The target is a DUF4160 domain-containing protein from the Terrabacteria group.

Target sequence: MPELCRFNGLIIRMFFDDVKRHYKPHVHVIYNKYKATIALDGEVLSGKLPAKEMKRVLAWITLREDELYEAWTKAVRKEDFGKINP

Starting nanobody, numbered sequentially like the target rather than by an antibody scheme: QVQLQESGGGLVQAGGSLRLSCVASGRIYSRDVMVWFRQAPGKERKFVAAIVFDAARYAESVKGRFTISRDNAKNTVHLQMNSLKPEDTAVYYCHSEDMRTKAKYWGKGTQVTVSS

Predicted structure:
Amino acid sequence: MPELCRFNGLIIRMFFDDVKRHYKPHVHVIYNKYKATIALDGEVLSGKLPAKEMKRVLAWITLREDELYEAWTKAVRKEDFGKINP
Amino acid sequence: QVQLQESGGGLVQAGGSLRLSCVASGRIYSRDVMVWFRQAPGKERKFVAAIVFDAARYAESVKGRFTISRDNAKNTVHLQMNSLKPEDTAVYYCHSEDMRTKAKYWGKGTQVTVSS
């Protein structure tokens, strides 16, 4: 699973998932036992995170919006994409 | 406000092709999600295809047969439907999600009927 970023115990990965039918660009987030799928517009598509971690992820998504859309395009095309800063 | 208008539906024999178009009356951006859904009589509306920039995704039932594309200069999204089957019979809806405002828009739909 390609990892985009890791900070404050959060692990953020990007891959498209035909099984879930999440058609919007999104990331997969892991924090301890919690998992969430979050669209790049901030909508929580599935799962949950503790409130503090959710705020951190949403702020990071806003900060790195352009890089995340570029990574999504590459992921859908099955091209390599790099990591994104915290 | 964005208004979406679908066109290109009709009656076609199995194995045939149709090209659907969706024209937006307001500005849509490359990062916005453009989606085709379809709804057969008495069934729930189902995902068909989506595109963001030029990255396209498809429902498994249409992969290899349908192609979604967009023309940003004309605010238009297309769905090329090849090798049509009777089970593709449905009203096809264009859907837009504005990634900045989170506004969601739906067209009125266009009927596609595939006869055996």

All structures and binding effects described here are computed, not measured.

Q: What happens with arginine in place of His95 and tyrosine in place of Lys104, both in the binder's CDR3?

A: Predicted affinity falls steeply. In the parent, the best design so far, His95 grazes the target's Tyr23 and Lys104 grazes its Glu43. The mutant cannot be placed reliably on the target, so either replacement could be responsible. Neither is kept.

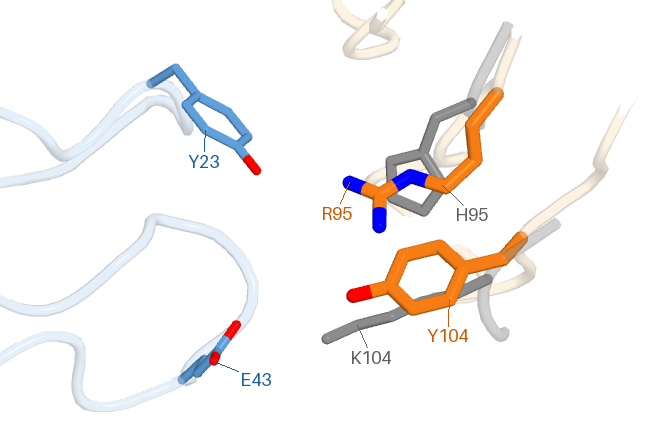
Arginine in place of His95 and tyrosine in place of Lys104 near the target's Tyr23 and Glu43, with old side chains gray, new ones orange and target residues blue. Throughout, dashed lines are the polar contacts of just the one model drawn; the discussion ignores those that don't recur across predictions.

Q: How does histidine in place of the binder's Ala50, in CDR2, fare?

A: Predicted affinity falls. Ala50 rests against the target's Tyr23, a loop residue surrounded by binder side chains. The mutant's binding position is uncertain, but a ring where a methyl group sat may crowd that tyrosine. Alanine stays.

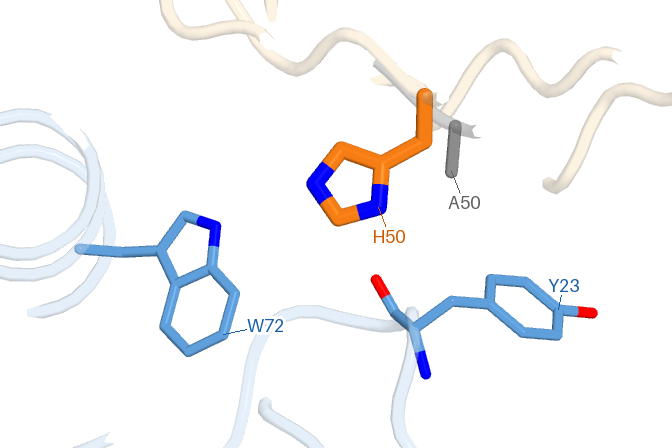
Histidine in place of Ala50, with the target's Tyr23 and Trp72.

Q: What about glycine in place of Val33, in the binder's CDR1?

A: There is a large fall in predicted affinity. Val33 lies against the target's Tyr23 and Lys24, and without it no dependable binding arrangement emerges. Glycine has no side chain, so it probably leaves a gap and may loosen the backbone. The parent stands.

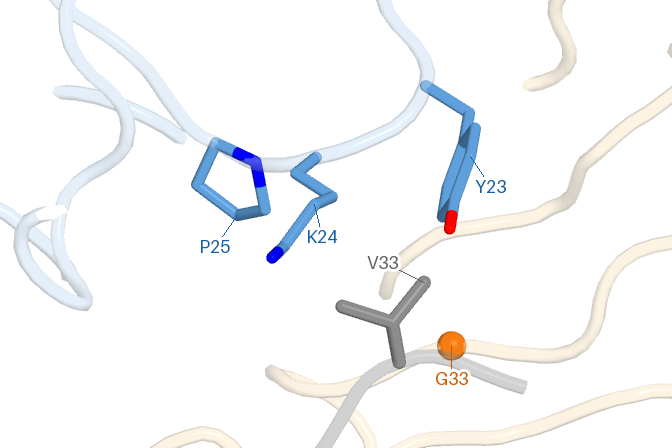
Glycine in place of Val33, with the target's Tyr23, Lys24 and Pro25.

Q: What does tyrosine in place of the binder's Lys104 do by itself?

A: Predicted affinity again falls sharply, so this replacement is harmful even without Arg95. Lys104 only brushes the target's Glu43, and the mutant's position is too uncertain to inspect. Charge acts at a distance, however, so the lysine may matter more to this acidic loop than its light contact suggests. It is retained.

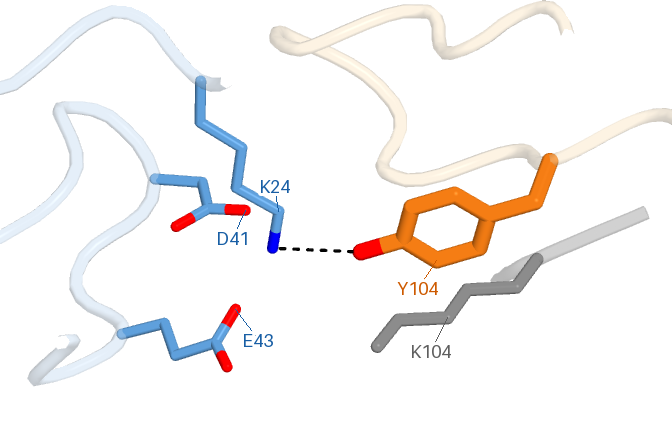
Tyrosine in place of Lys104, with the target's Lys24, Asp41 and Glu43.

Q: Suppose the binder's CDR2 takes phenylalanine in place of Ala55 and valine in place of Ala56?

A: The pair lowers predicted affinity. Ala55 fits against Thr73 and Val76 on a target helix, whereas Phe55 meets Trp72 and Val76. Ala56 skims Val76, while Val56 touches nothing consistently. The extra bulk may push the loop out of place, though the two effects cannot be separated. Both alanines remain.

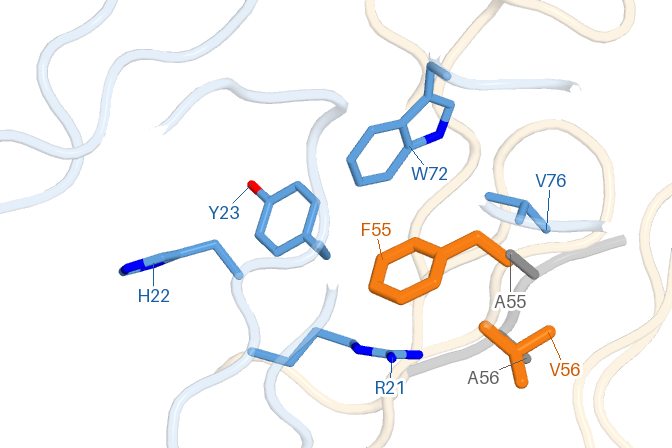
Phenylalanine in place of Ala55 and valine in place of Ala56, with the old binder overlaid on the new pose near the target's Tyr23, Trp72 and Val76.

Q: And histidine in place of the binder's Arg31 in CDR1, together with serine in place of Val35?

A: Predicted affinity falls a long way. Arg31 forms salt bridges with the target's Glu65 and Asp66 and leans on Tyr69, while Val35 touches its Tyr23. The mutant finds no reliable placement. Histidine is shorter and mostly uncharged, and serine offers less nonpolar surface, so either could be costly. Both are discarded.

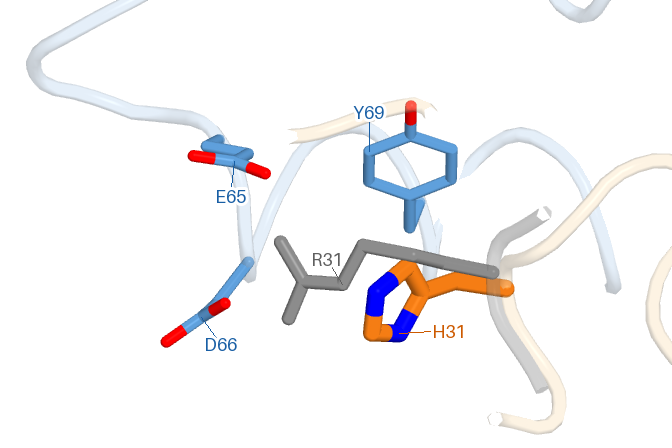
Histidine in place of Arg31, with the target's Glu65, Asp66 and Tyr69.

Q: What follows from serine in place of Arg57, in the binder's CDR2?

A: Predicted affinity holds about steady. Arg57 touches the target's Phe16 and hydrogen-bonds to the backbone of its His22. Serine keeps the Phe16 contact but loses the bond, and the binder's Val33 slips off the target's Lys24. Neither loss seems to matter much. With no gain, the parent keeps arginine.

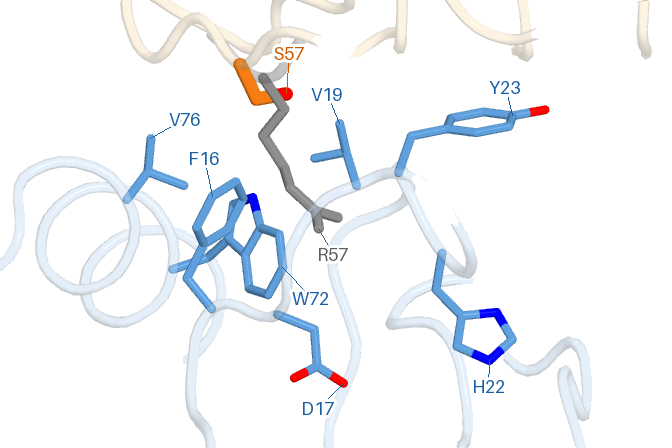
Serine in place of Arg57, with target residues including Phe16, Val19 and His22.

Q: How about leucine in place of Phe53, also in the binder's CDR2?

A: Predicted affinity rises greatly. Phe53 touches the target's Tyr69, while leucine reaches both Tyr69 and Thr73, a helical turn away. The binder also gains contacts elsewhere: Arg31 lies closer against the target's Asp66, Phe47 meets Val19, and Met99 meets Leu40. A smaller, nonaromatic side chain perhaps lets the whole nanobody settle more snugly. This mutant becomes the parent.

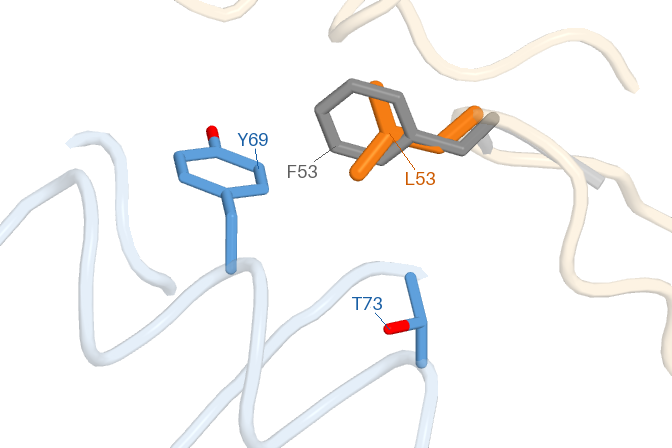
Leucine in place of Phe53, with the target's Tyr69 and Thr73.

Q: What comes of tyrosine in place of Asp54 and phenylalanine in place of Arg57 in the same binder loop?

A: Predicted affinity falls. Asp54 only grazes the target's Arg77 in this parent; tyrosine lies against Thr73 and Arg77 but gives up the complementary charge. Arg57 now touches the target's Phe16, Val19, Trp72 and Val76 and hydrogen-bonds to the Phe16 backbone. Phe57 meets Phe16, Tyr23 and Trp72 without that bond, and the binder's Val33 loses Lys24. Since serine was tolerated at 57, the lost bond alone is an unlikely explanation. The cause remains open, and neither replacement is kept.

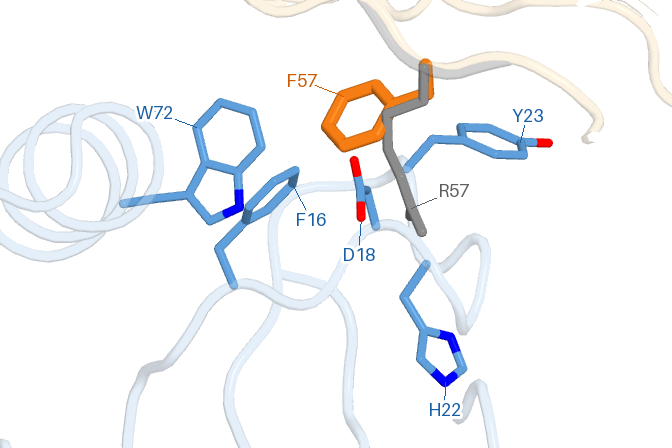
Phenylalanine in place of Arg57, with the old binder overlaid on the new pose near the target's Phe16, Tyr23 and Trp72.

Q: What if the binder has asparagine in place of Arg31?

A: The fall in predicted affinity is large, and the mutant has no well-defined position on the target. Asparagine is short and neutral, so it cannot reproduce the arginine's salt bridges with the target's Glu65 and Asp66. This acidic patch appears to need a long, positive partner. Arg31 stays.

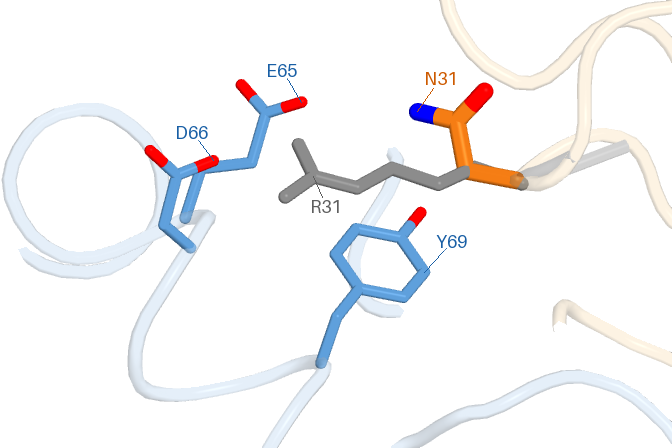
Asparagine in place of Arg31, with the target's Glu65, Asp66 and Tyr69.

Q: How does the binder's CDR3 respond to asparagine in place of Asp98 and arginine in place of Lys102?

A: Predicted affinity rises. Lys102 touches only the target's Asp41, whereas arginine stretches along Asp41, Gly42 and Glu43 and hydrogen-bonds to the backbone of Asp41 and Gly42. Neither residue at 98 makes a lasting contact, but removing a negative charge could help near an acidic surface. The credit cannot be divided, and both replacements enter the parent.

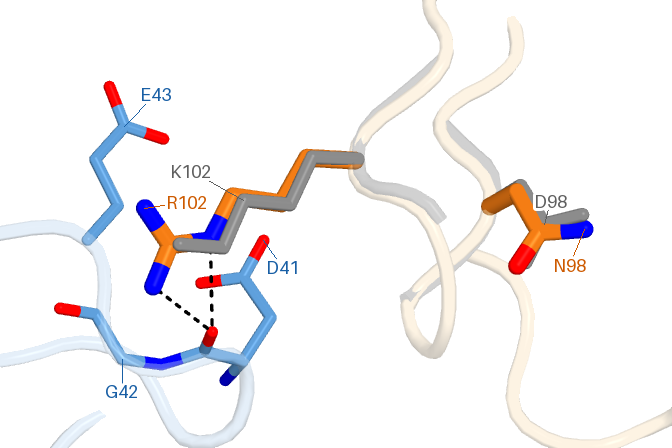
Arginine in place of Lys102 and asparagine in place of Asp98, with the target's Asp41, Gly42 and Glu43.

Q: What about aspartate in place of Glu97, in the binder's CDR3?

A: Predicted affinity is essentially unchanged. The shorter acid loses glutamate's hydrogen bond and contact with the target's Tyr23 but keeps the salt bridge to Lys24. Both acids sit near the like charges of the target's Asp41 and Glu43. The bond to Tyr23 therefore looks dispensable. Glu97 is carried forward.

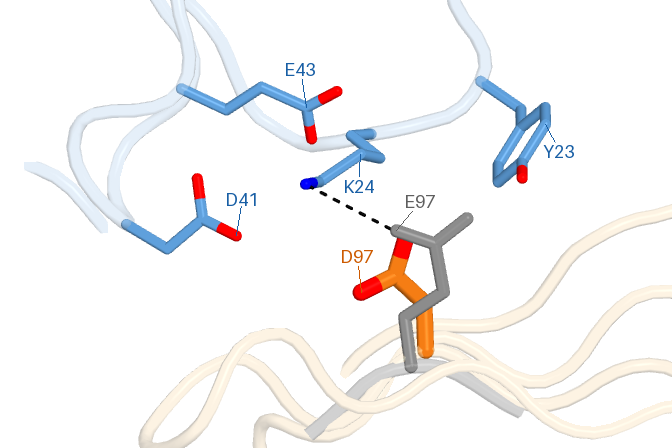
Aspartate in place of Glu97, with the target's Tyr23, Lys24, Asp41 and Glu43.

Q: Suppose the binder takes isoleucine in place of Leu53 and tyrosine in place of Arg102?

A: Together they bring a fall in predicted affinity. Leu53 touches just the target's Tyr69 in this parent, and isoleucine adds Thr73. Tyr102 keeps the contact and backbone bond with the target's Asp41 but lets go of Gly42 and Glu43, while the binder's Met99 trades Lys24 for Tyr69. The losses at 102 are a plausible cause, though this pair cannot establish that. The parent stands.

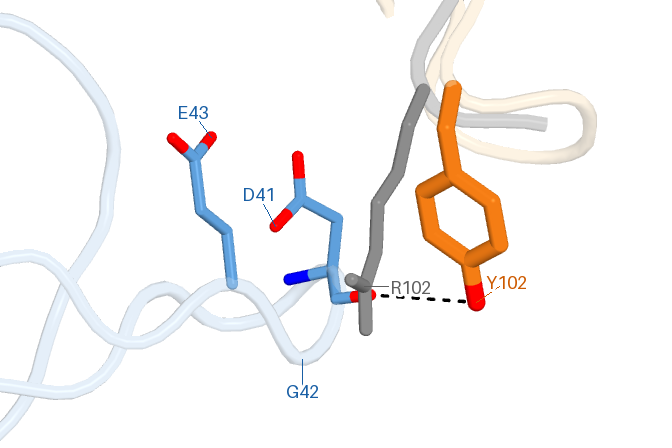
Tyrosine in place of Arg102, with the target's Asp41, Gly42 and Glu43.

Q: What happens with threonine in place of the binder's Val33?

A: Predicted affinity rises. Threonine has valine's branched shape and touches the same target residues, Tyr23 and Lys24. Meanwhile the binder's Met99 leaves the target's Lys24, Leu40 and Asp41 for Glu65. The contacts do not clearly explain the gain, though a hydroxyl may suit these partly polar neighbours while preserving the bulk that glycine lacked. This mutant is the new parent.

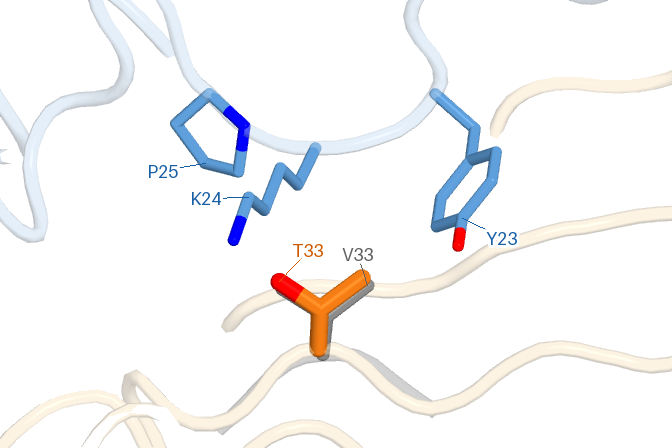
Threonine in place of Val33, with the target's Tyr23, Lys24 and Pro25.

Q: What does tyrosine in place of the binder's Arg102 do alone?

A: Predicted affinity falls heavily. Tyrosine again holds only the target's Asp41, giving up Glu43 and the backbone bond to Gly42. It also removes a positive charge beside an acidic loop, just as tyrosine did at the binder's position 104. Arginine is retained.

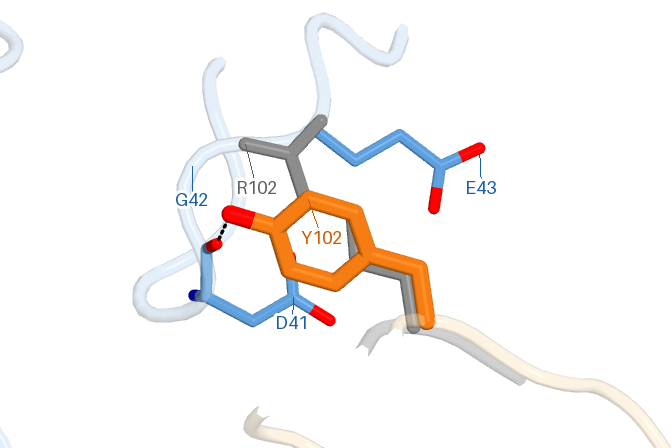
Tyrosine in place of Arg102, with the target's Asp41, Gly42 and Glu43.

Q: And lysine in place of the binder's Arg102?

A: Predicted affinity scarcely moves. Lysine touches the target's Asp41 and Gly42 and bonds to the Asp41 backbone, while the binder's Met99 regains Asp41. Like tyrosine, lysine loses Glu43 and the Gly42 bond, so positive charge is probably what matters here. This also suggests that Asn98 contributed to the earlier gain, although it is never tested alone. The parent keeps Arg102.

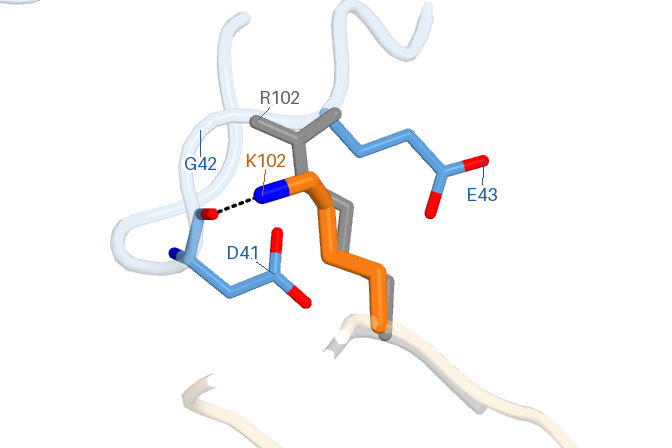
Lysine in place of Arg102, with the target's Asp41, Gly42 and Glu43.

Q: How does tyrosine in place of the binder's Arg57 fare?

A: Predicted affinity stays about level. Tyrosine preserves the contacts with the target's Phe16, Val19, Trp72 and Val76, adds Tyr23, and moves the backbone hydrogen bond from His22 to Tyr23. The binder's Glu97 gains contact with Lys24, while its Thr33 loses Tyr23. These exchanges seem to balance, and Arg57 remains.

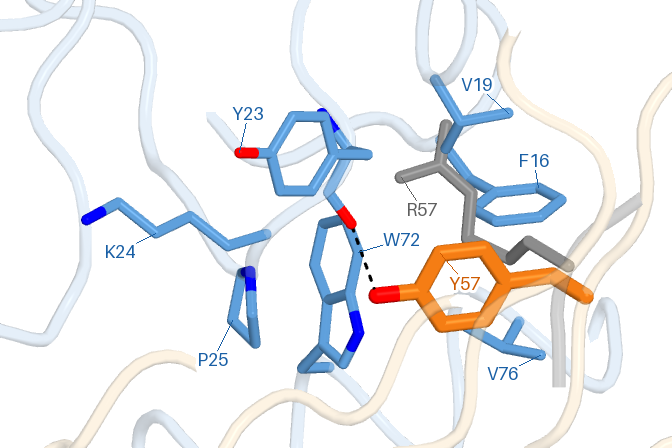
Tyrosine in place of Arg57, with target residues including Phe16, Val19, Tyr23, Trp72 and Val76.

The best design overall carries Thr33, Leu53, Asn98 and Arg102. Its predicted affinity is far above that of the starting nanobody, and its interface is modelled with confidence.

Final sequence: QVQLQESGGGLVQAGGSLRLSCVASGRIYSRDTMVWFRQAPGKERKFVAAIVLDAARYAESVKGRFTISRDNAKNTVHLQMNSLKPEDTAVYYCHSENMRTRAKYWGKGTQVTVSS

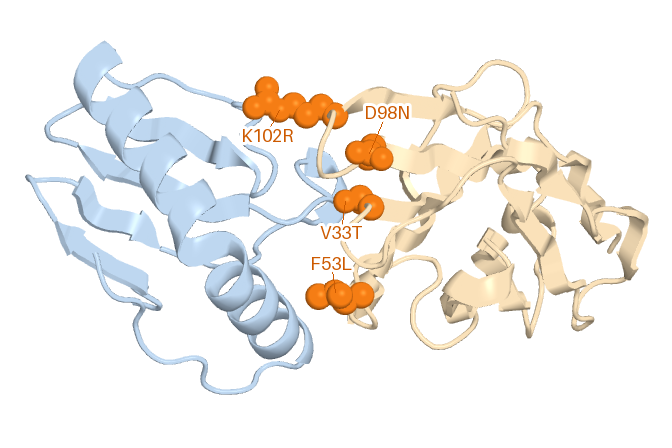
The whole final complex, with the target pale blue, the binder pale orange and the side chains that differ from the start as orange spheres.

Q: What does this target want from a binder?

A: The predictions favor a close fit around the target's Tyr23, supplied by the binder's Thr33, Val35, Phe37, Phe47, His95 and Glu97. Position 33 does best with a small, branched side chain, and nearby position 50 prefers alanine to histidine. Against the target helix bearing Tyr69, Thr73 and Val76, they favor modest nonpolar side chains, above all leucine rather than phenylalanine at 53.

They also favor positive charge facing both acidic patches. The binder's Arg31, joined by Arg100, meets the target's Glu65 and Asp66 region, while arginine or lysine at 102 and lysine at 104 face the loop from Asp41 to Glu43. Acids at binder positions 54 and 97 pair with the target's Arg77 and Lys24, and either acid serves at 97. Position 57 is permissive, accepting arginine, serine or tyrosine.

The changes to avoid, by these predictions, are neutral residues at 31, tyrosine at 102 or 104, glycine at 33, and added bulk at 50 or at 55 and 56 together.